User: The target is the PduH protein from Rubrobacteraceae.

Target sequence: MPAAGRRNVTPDEPERPAIHVALGNEADERLYGRVAVGAEEEGIPCRLVPEEGSDAVALAFSAAGSSRLGVGVGVASGRVAVHERHMPAGRPVVATEAGDRAEDACRQAGSNAARLVIGVPLWLLQER

Starting antibody Fv: VH: QVQLQQPGTDLVKPGASVKLSCKASGYIFTNKLTHWVKQRPGQGLEWIGNILPLTDIVNQNEKFKNKATLTVDKSSSTAYMHLSSLTSEDSAVYYCAIHSFIDNYWGQGTTLTVSS VL: DIVMTQSQKFMSTSVGDRVSVTCKASQNIKNFLAWYQQKPGQSPKALIYSATDRQSGVPDRFTGSGSGTDFTLTISDVQSEDLTEYFCEQDYSDPYTFGGGTKLEIK

Predicted starting complex, target first:
């Protein structure tokens, strides 16, 4: 496995900080693209991260904890959650029961995750 | 521009309670966590907890669970910390702050003196 | 709780020197480390986030390095206004914790 010396350990240009997205084991992989579209429309990049589980809130928290932006999105079991790594693990910023509207909920979650980063008002659908 | 305004000083007697305020301006108060930090000479800086004004959800250092209560008033963009059963060990500077990826702004701090 | 240790409470230096302030975490905190400067009578001012990235408006002479457990703030070409106190902070896992501080003094 050839290495370019220090470039594999300390790259010259660090990756852009991104919102991290974790999909549950059975989630449609296309849902990441919907989250990413929502976030990128607000100007913030996303990155899919490998996580395992079926709890959207736990996935979102783990994703937030790995993000330099401190913001994560989790998608599982018809639910989408937006989290921030300084929140209590079980209490996300926003969670939506999407059911069969998962694509729209994921795009909205991406937008809200990005809005959390930028500091502009969120799209709140319903109180939980 | 981001500002977190805190009263400069407060003087209280042991056993009393006090409610410290932190008025926010220049940013969207509701979707950013407000953190509270205690600073004593010799004890350094201690994180007390944070609150998300949007939801009133609190994440708090267990050390302060029986000492501090965090609340917000969204209509006035003001965070509050209530300190109870004051002792001389509560004499400190108390800061509010926003602290996320690139946002790291602190109030000027309130110097609380608990004097018998 | 994660303990953040700044082993030197005081360091002597001169204007124009290079000085390094160290901070050690009691466990791996990845890069979730901030450096603060605090002048007497003032609130902390953030210098470095994510262990290595300068906050906006912070001069290039301030450099953060390290990851995992060992972190360093390096001040090149020390200025007189830099002769004050520096703290590290981890925000990897609550409760978030601070180092005990290092005061930079004139030699």
């Amino acid at each position: 496995m050839p290495a370019a010396g220090r470039r594999n350990v300390t790259p010259d240009e660090p990756e852009r900080p991104a919102i991290h997205v974790a999909l549950g084991n059975e989630a449609d992989e296309r849902l990441y693209g919907r989250v990413a579209v929502g976030a990128e429309e607000e100007g913030i990049p996303c990155r899919l991260v490998p996580e395992e589980g079926s709890d959207a809130v736990a996935l979102a928290f783990s994703a937030a904890g790995s993000s330099r932006l401190g913001v994560g999105v989790g998608v599982a079991s018809g639910r989408v959650a937006v989290h921030e790594r300084h929140m209590p693990a079980g209490r996300p910023v926003v969670a939506t029961e999407a059911g069969d509207r998962a694509e729209d909920a994921c795009r909205q979650a991406g937008s809200n995750a990005a809005r959390l980063v930028i500091g502009v008002p969120l799209w709140l659908l319903q109180e939980r | 521009q981001v500002q977190l305004q805190q009263p400069g000083t407060d003087l209280v007697k042991p056993g009393a309670s006090v409610k410290l305020s932190c008025k926010a301006s220049g940013y969207i108060f509701t979707n950013k966590l407000t953190h509270w930090v205690k600073q004593r000479p010799g004890q350094g800086l201690e994180w007390i907890g944070n609150i998300l004004p949007l939801t009133d959800i609190v994440n708090q250092n267990e050390k302060f669970k029986n000492k501090a209560t965090l609340t917000v008033d969204k209509s006035s963009s003001t965070a509050y910390m209530h300190l109870s059963s004051l002792t001389s060990e509560d004499s400190a500077v108390y800061y509010c702050a926003i602290h996320s990826f690139i946002d790291n702004y602190w109030g000027q701090g309130t110097t609380l003196t608990v004097s018998s | 709780d994660i303990v953040m240790t700044q082993s030197q409470k005081f360091m002597s230096t001169s204007v124009g020197d290079r000085v390094s302030v160290t901070c050690k975490a009691s466990q791996n905190i990845k890069n979730f480390l901030a450096w603060y400067q605090q002048k007497p009578g003032q609130s902390p001012k953030a210098l470095i986030y994510s262990a290595t990235d300068r906050q906006s408006g912070v001069p290039d002479r301030f450099t953060g390095s390290g990851s995992g457990t060992d972190f360093t703030l390096t001040i090149s070409d020390v200025q007189s206004e830099d002769l004050t106190e520096y703290f590290c902070e981890q925000d990897y896992s609550d409760p978030y914790t601070f180092g005990g501080g290092t005061k930079l003094e004139i030699k």

Reply: All the structures and binding outcomes here are computed rather than measured.

User: Numbering each chain sequentially, with H: for heavy, L: for light and no prefix for the target, does the Fv bind better with L to W at position H:52?

Reply: No, it is predicted to bind far worse. H:L52 in CDR-H2 rests against the target's hydrophobic M87 and V93. Tryptophan keeps both partners, but H:N59 loses its hydrogen bond to the H86 backbone, H:I28 leaves P121, and H:F101 trades L69 for other neighbours. The larger ring probably disturbs the surrounding fit.

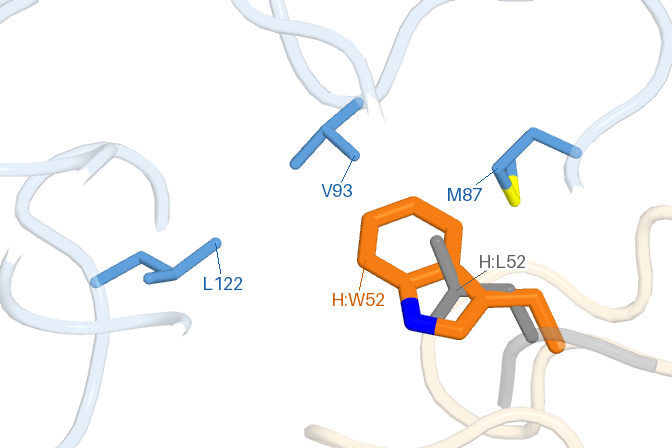
L to W at position H:52, with the old side chain gray, the new one orange, and target residues M87, V93 and L122 blue. In every panel, a dashed line is a polar contact in that particular model; some don't hold up in repeat predictions, and the text doesn't count them.

User: Say we swap K to L at position H:32. Gain, loss, or no real change in binding?

Reply: A predicted loss. H:K32 in CDR-H1 only grazes the target's L116, V117 and G119. Leucine makes no lasting contact, and the backbone hydrogen bond between H:H99 and H86 disappears. A long, polar side chain may suit this spot better.

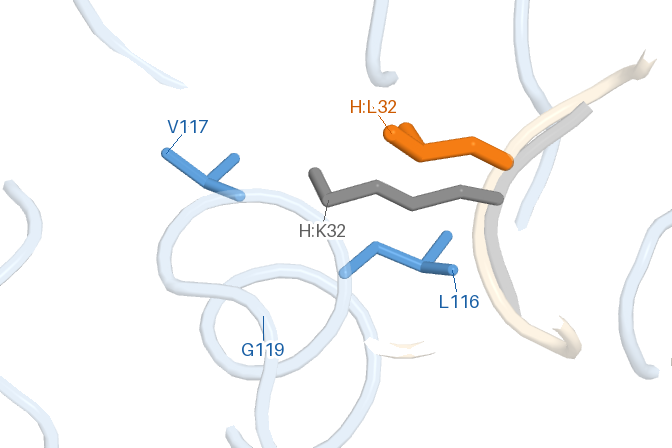
K to L at position H:32, with target residues L116, V117 and G119.

User: Does N to W at position H:31 give better affinity than the running best has?

Reply: No, poorer predicted affinity. H:N31 in CDR-H1 hydrogen-bonds to the target's V120 backbone and touches L122. Tryptophan lies against N112, R115 and L116 instead, and the binder shifts. Its neighbours gain hydrogen bonds, but the ring seems too large for the original niche.

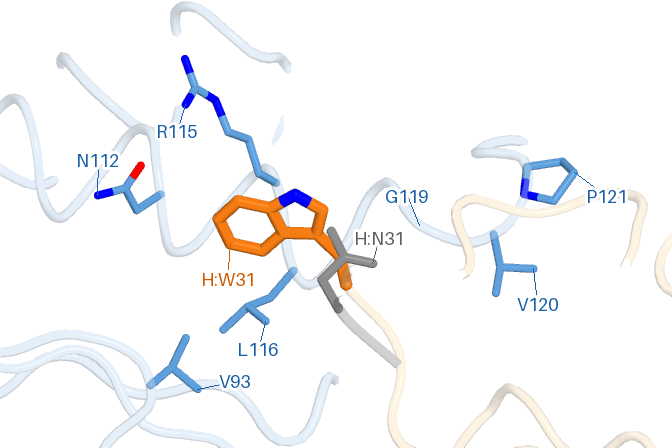
N to W at position H:31, with target residues including N112, R115, L116 and V120.

User: How does a design with N to G at position H:31 and D to E at position L:53 rank against the running best?

Reply: Far below it in predicted binding. Glycine gives up the V120 hydrogen bond and the L122 contact, only brushing L116 and G119. In CDR-L2, glutamate preserves aspartate's salt bridge to the target's R68. That suggests glycine is the costlier swap, though the pair does not isolate it.

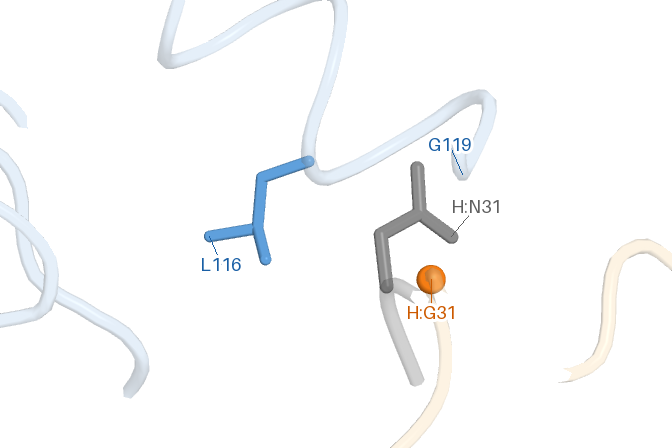
N to G at position H:31 near target residues L116 and G119, with the old binder laid onto the new pose.

User: Does D to T at position L:91 make this a weaker binder?

Reply: Yes, far weaker in the prediction. L:D91 in CDR-L3 forms a salt bridge and a backbone hydrogen bond with the target's R85, and both touches and hydrogen-bonds to H86. The threonine design has no reliable modelled placement, so its contacts are unknown. Losing the negative charge beside R85 is a plausible cause.

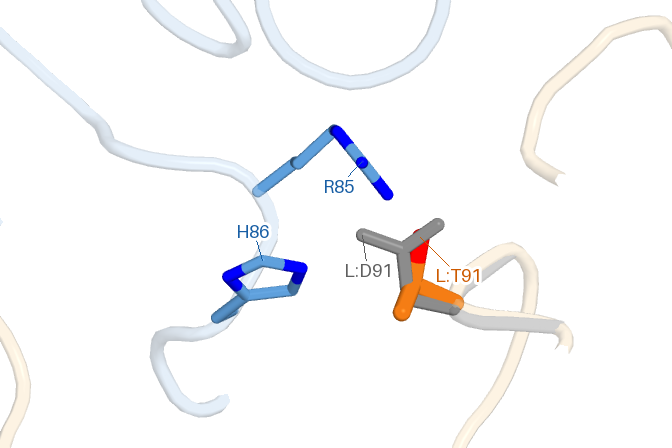
D to T at position L:91 near target residues R85 and H86, with the variant laid onto the earlier design's pose.

User: Does the Fv bind better with I to V at position H:57 and F to W at position H:101?

Reply: Yes, it is predicted to bind better, and both swaps carry forward into the new running best. In CDR-H2, valine keeps isoleucine's contacts with the target's M87, P88 and R91. In CDR-H3, tryptophan retains P17 and L69 while exchanging R68 for V117. The broader ring may cover this hydrophobic patch better, but either swap could contribute.

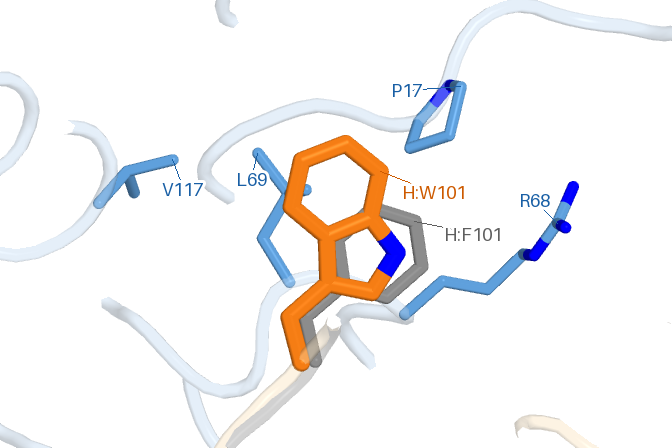
F to W at position H:101, with target residues P17, R68, L69 and V117.

User: Suppose we then swap W to L at position H:101. Gain, loss, or no real change?

Reply: A loss in computed binding. Leucine reaches only L69, letting go of P17 and V117. This lone swap supports the idea that spanning the patch takes a large ring.

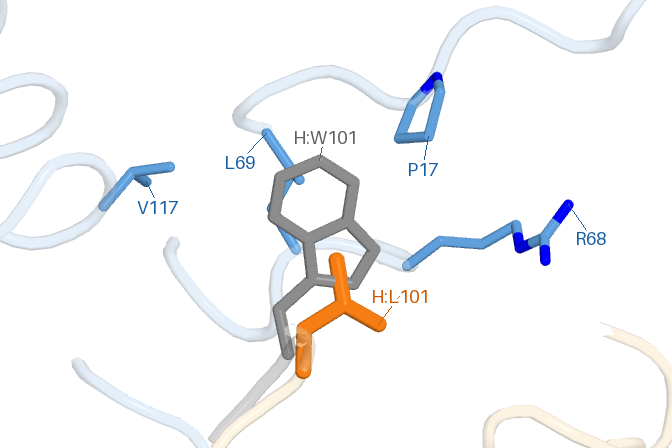
W to L at position H:101, with target residues P17, R68, L69 and V117.

User: Do V to F at position H:58 and Y to S at position L:96 improve on the running best's affinity?

Reply: No, expected affinity is far poorer. H:V58 in CDR-H2 only skims the target's P88, while L:Y96 in CDR-L3 sits against H86. This design cannot be placed on the target with confidence. Removing the ring beside H86, adding bulk at H:58, or both could be responsible.

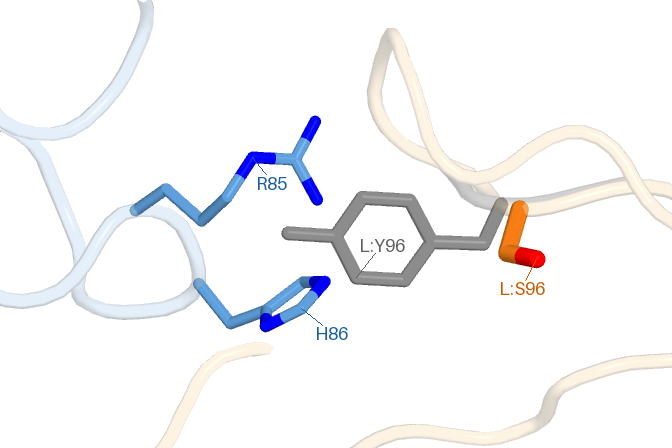
Y to S at position L:96, with target residues R85 and H86.

User: Where does a design with K to R at position H:32 and N to E at position L:31 rank?

Reply: About level in predicted binding, so the running best stays. Where lysine made glancing contact, arginine hydrogen-bonds to the backbones of the target's L116 and V117. In CDR-L1, glutamate turns a faint touch on R68 into packing and a salt bridge. However, the binder shifts and H:H35 loses contact with H86, which may offset those additions.

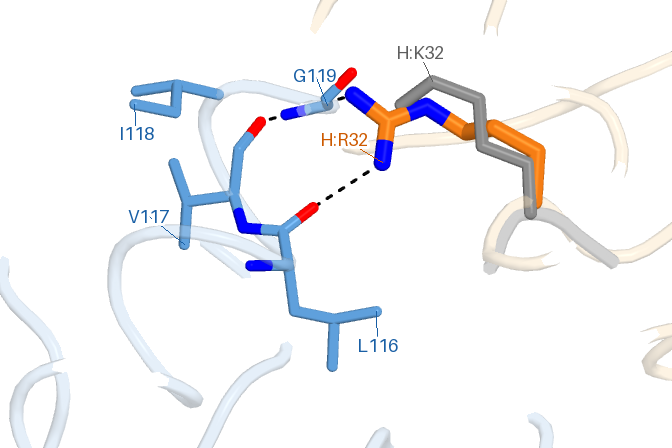
K to R at position H:32, with target residues L116, V117, I118 and G119.

User: Do D to P at position L:53 and D to N at position L:91 weaken binding?

Reply: Yes, predicted binding is far weaker. L:D53 pairs with the target's R68 and L:D91 with R85, and both replacements are uncharged. No dependable pose emerges. Lost charge pairing would fit the earlier threonine result at L:91, though proline could also distort CDR-L2.

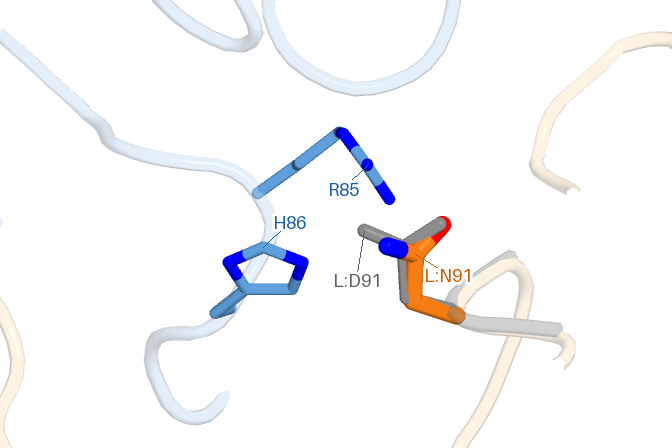
D to N at position L:91 near target residues R85 and H86, with the variant laid onto the earlier design's pose.

User: Is binding better with I to E at position H:28 and H to S at position H:99?

Reply: No, it is predicted to be about the same, and neither swap is kept. In CDR-H1, glutamate lies along the target's G119, V120 and P121 as isoleucine does. In CDR-H3, serine loses histidine's backbone hydrogen bond with H86 and finds no stable partner. The binder shifts and H:H35 also leaves H86. The contacts do not explain why this costs so little.

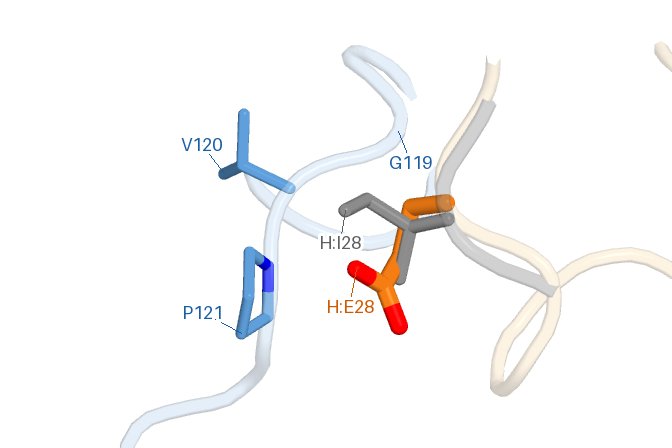
I to E at position H:28, with target residues G119, V120 and P121.

User: Say we swap S to D at position L:93. Gain, loss, or no real change?

Reply: No real change is predicted, so serine stays. Neither residue at this CDR-L3 position engages the target consistently, so the added charge apparently has no partner. H:W101 picks up a contact with R68 without evident benefit.

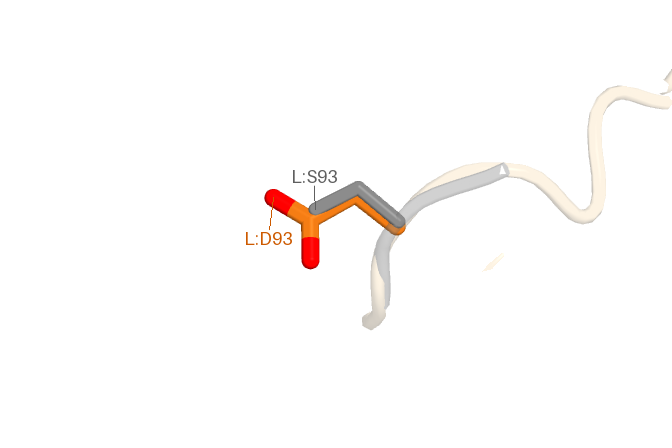
S to D at position L:93, with no target residue close enough to draw.

User: Do T to F at position H:55 and W to I at position H:101 give better affinity than the running best has?

Reply: No, much poorer modelled affinity. H:T55 in CDR-H2 only brushes the target's M87 and V93, whereas phenylalanine settles against V93. Isoleucine at H:101 leaves P17, L69 and V117 for R68 and R85. The binder moves, and H:N59 loses its hydrogen bond to H86. Uncovering the hydrophobic patch probably hurts, as with leucine, but H:F55 may share the blame.

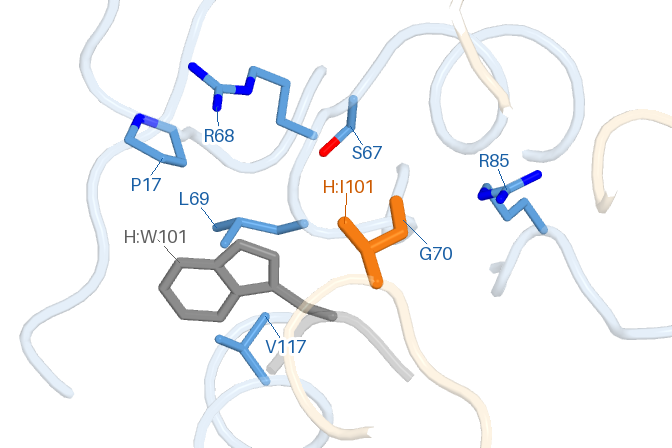
W to I at position H:101, with target residues including P17, R68, L69, R85 and V117.

User: Does N to V at position H:31 make this a weaker binder?

Reply: No, a stronger one by prediction, and it becomes the running best. Asparagine here touches the target's L116 and L122 and hydrogen-bonds to the V120 backbone. Valine gives up that bond and nestles against G119, V120 and L122. The binder shifts, with H:L54 moving from L124 to L122. Given the tryptophan and glycine designs, a compact hydrophobic side chain seems to fit best.

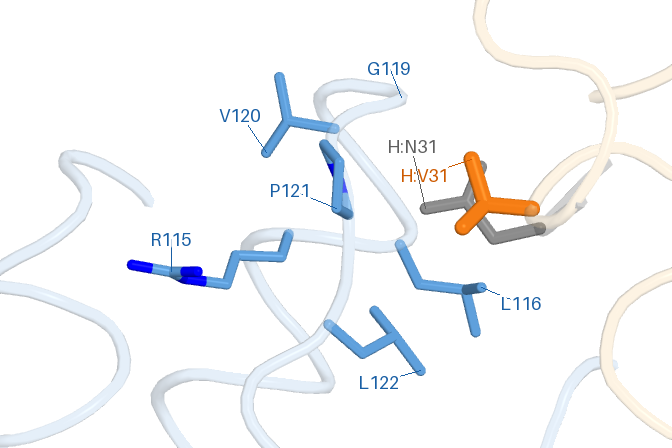
N to V at position H:31, with target residues including L116, G119, V120 and L122.

User: Which design is best overall, and what does this target want from a binder?

Reply: The best carries N to V at position H:31, I to V at position H:57 and F to W at position H:101. It is predicted to bind better than the start, with a confidently modelled interface.

Final sequence: VH: QVQLQQPGTDLVKPGASVKLSCKASGYIFTVKLTHWVKQRPGQGLEWIGNILPLTDVVNQNEKFKNKATLTVDKSSSTAYMHLSSLTSEDSAVYYCAIHSWIDNYWGQGTTLTVSS VL: DIVMTQSQKFMSTSVGDRVSVTCKASQNIKNFLAWYQQKPGQSPKALIYSATDRQSGVPDRFTGSGSGTDFTLTISDVQSEDLTEYFCEQDYSDPYTFGGGTKLEIK

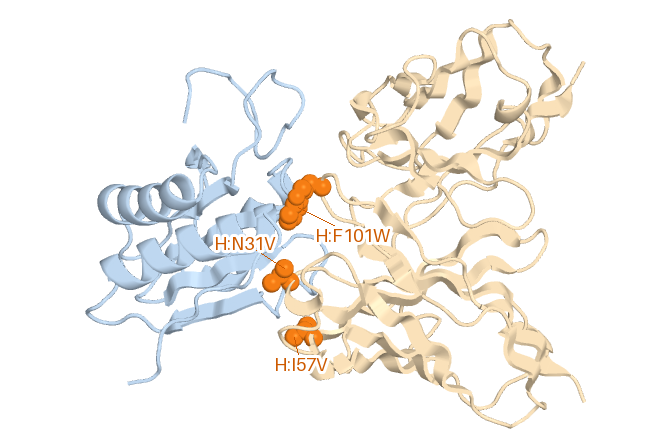
The whole final complex, with the target pale blue, the binder pale orange, and side chains that differ from the start as orange spheres.

The predictions favor aspartate at L:91, facing the target's R85 and H86. Around it, L:F32 contacts R85, while L:Y96, H:L33 and H:H35 surround H86, and H:N50 and H:N59 hydrogen-bond to its backbone.

They also favor hydrophobic side chains sized to each patch: a large aromatic at H:101 over L69 and V117, leucine at H:52 against M87 and V93, and valine at H:31 beside V120 and L122. At H:57, valine suffices to reach M87, P88 and R91.

They argue against neutralizing L:D91, putting tryptophan at H:31 or H:52, placing leucine at H:32, or making H:101 aliphatic. Glycine at H:31 and serine at L:96 also look risky, though both appear only in paired swaps. Extra hydrogen bonds and salt bridges do not necessarily improve predicted binding.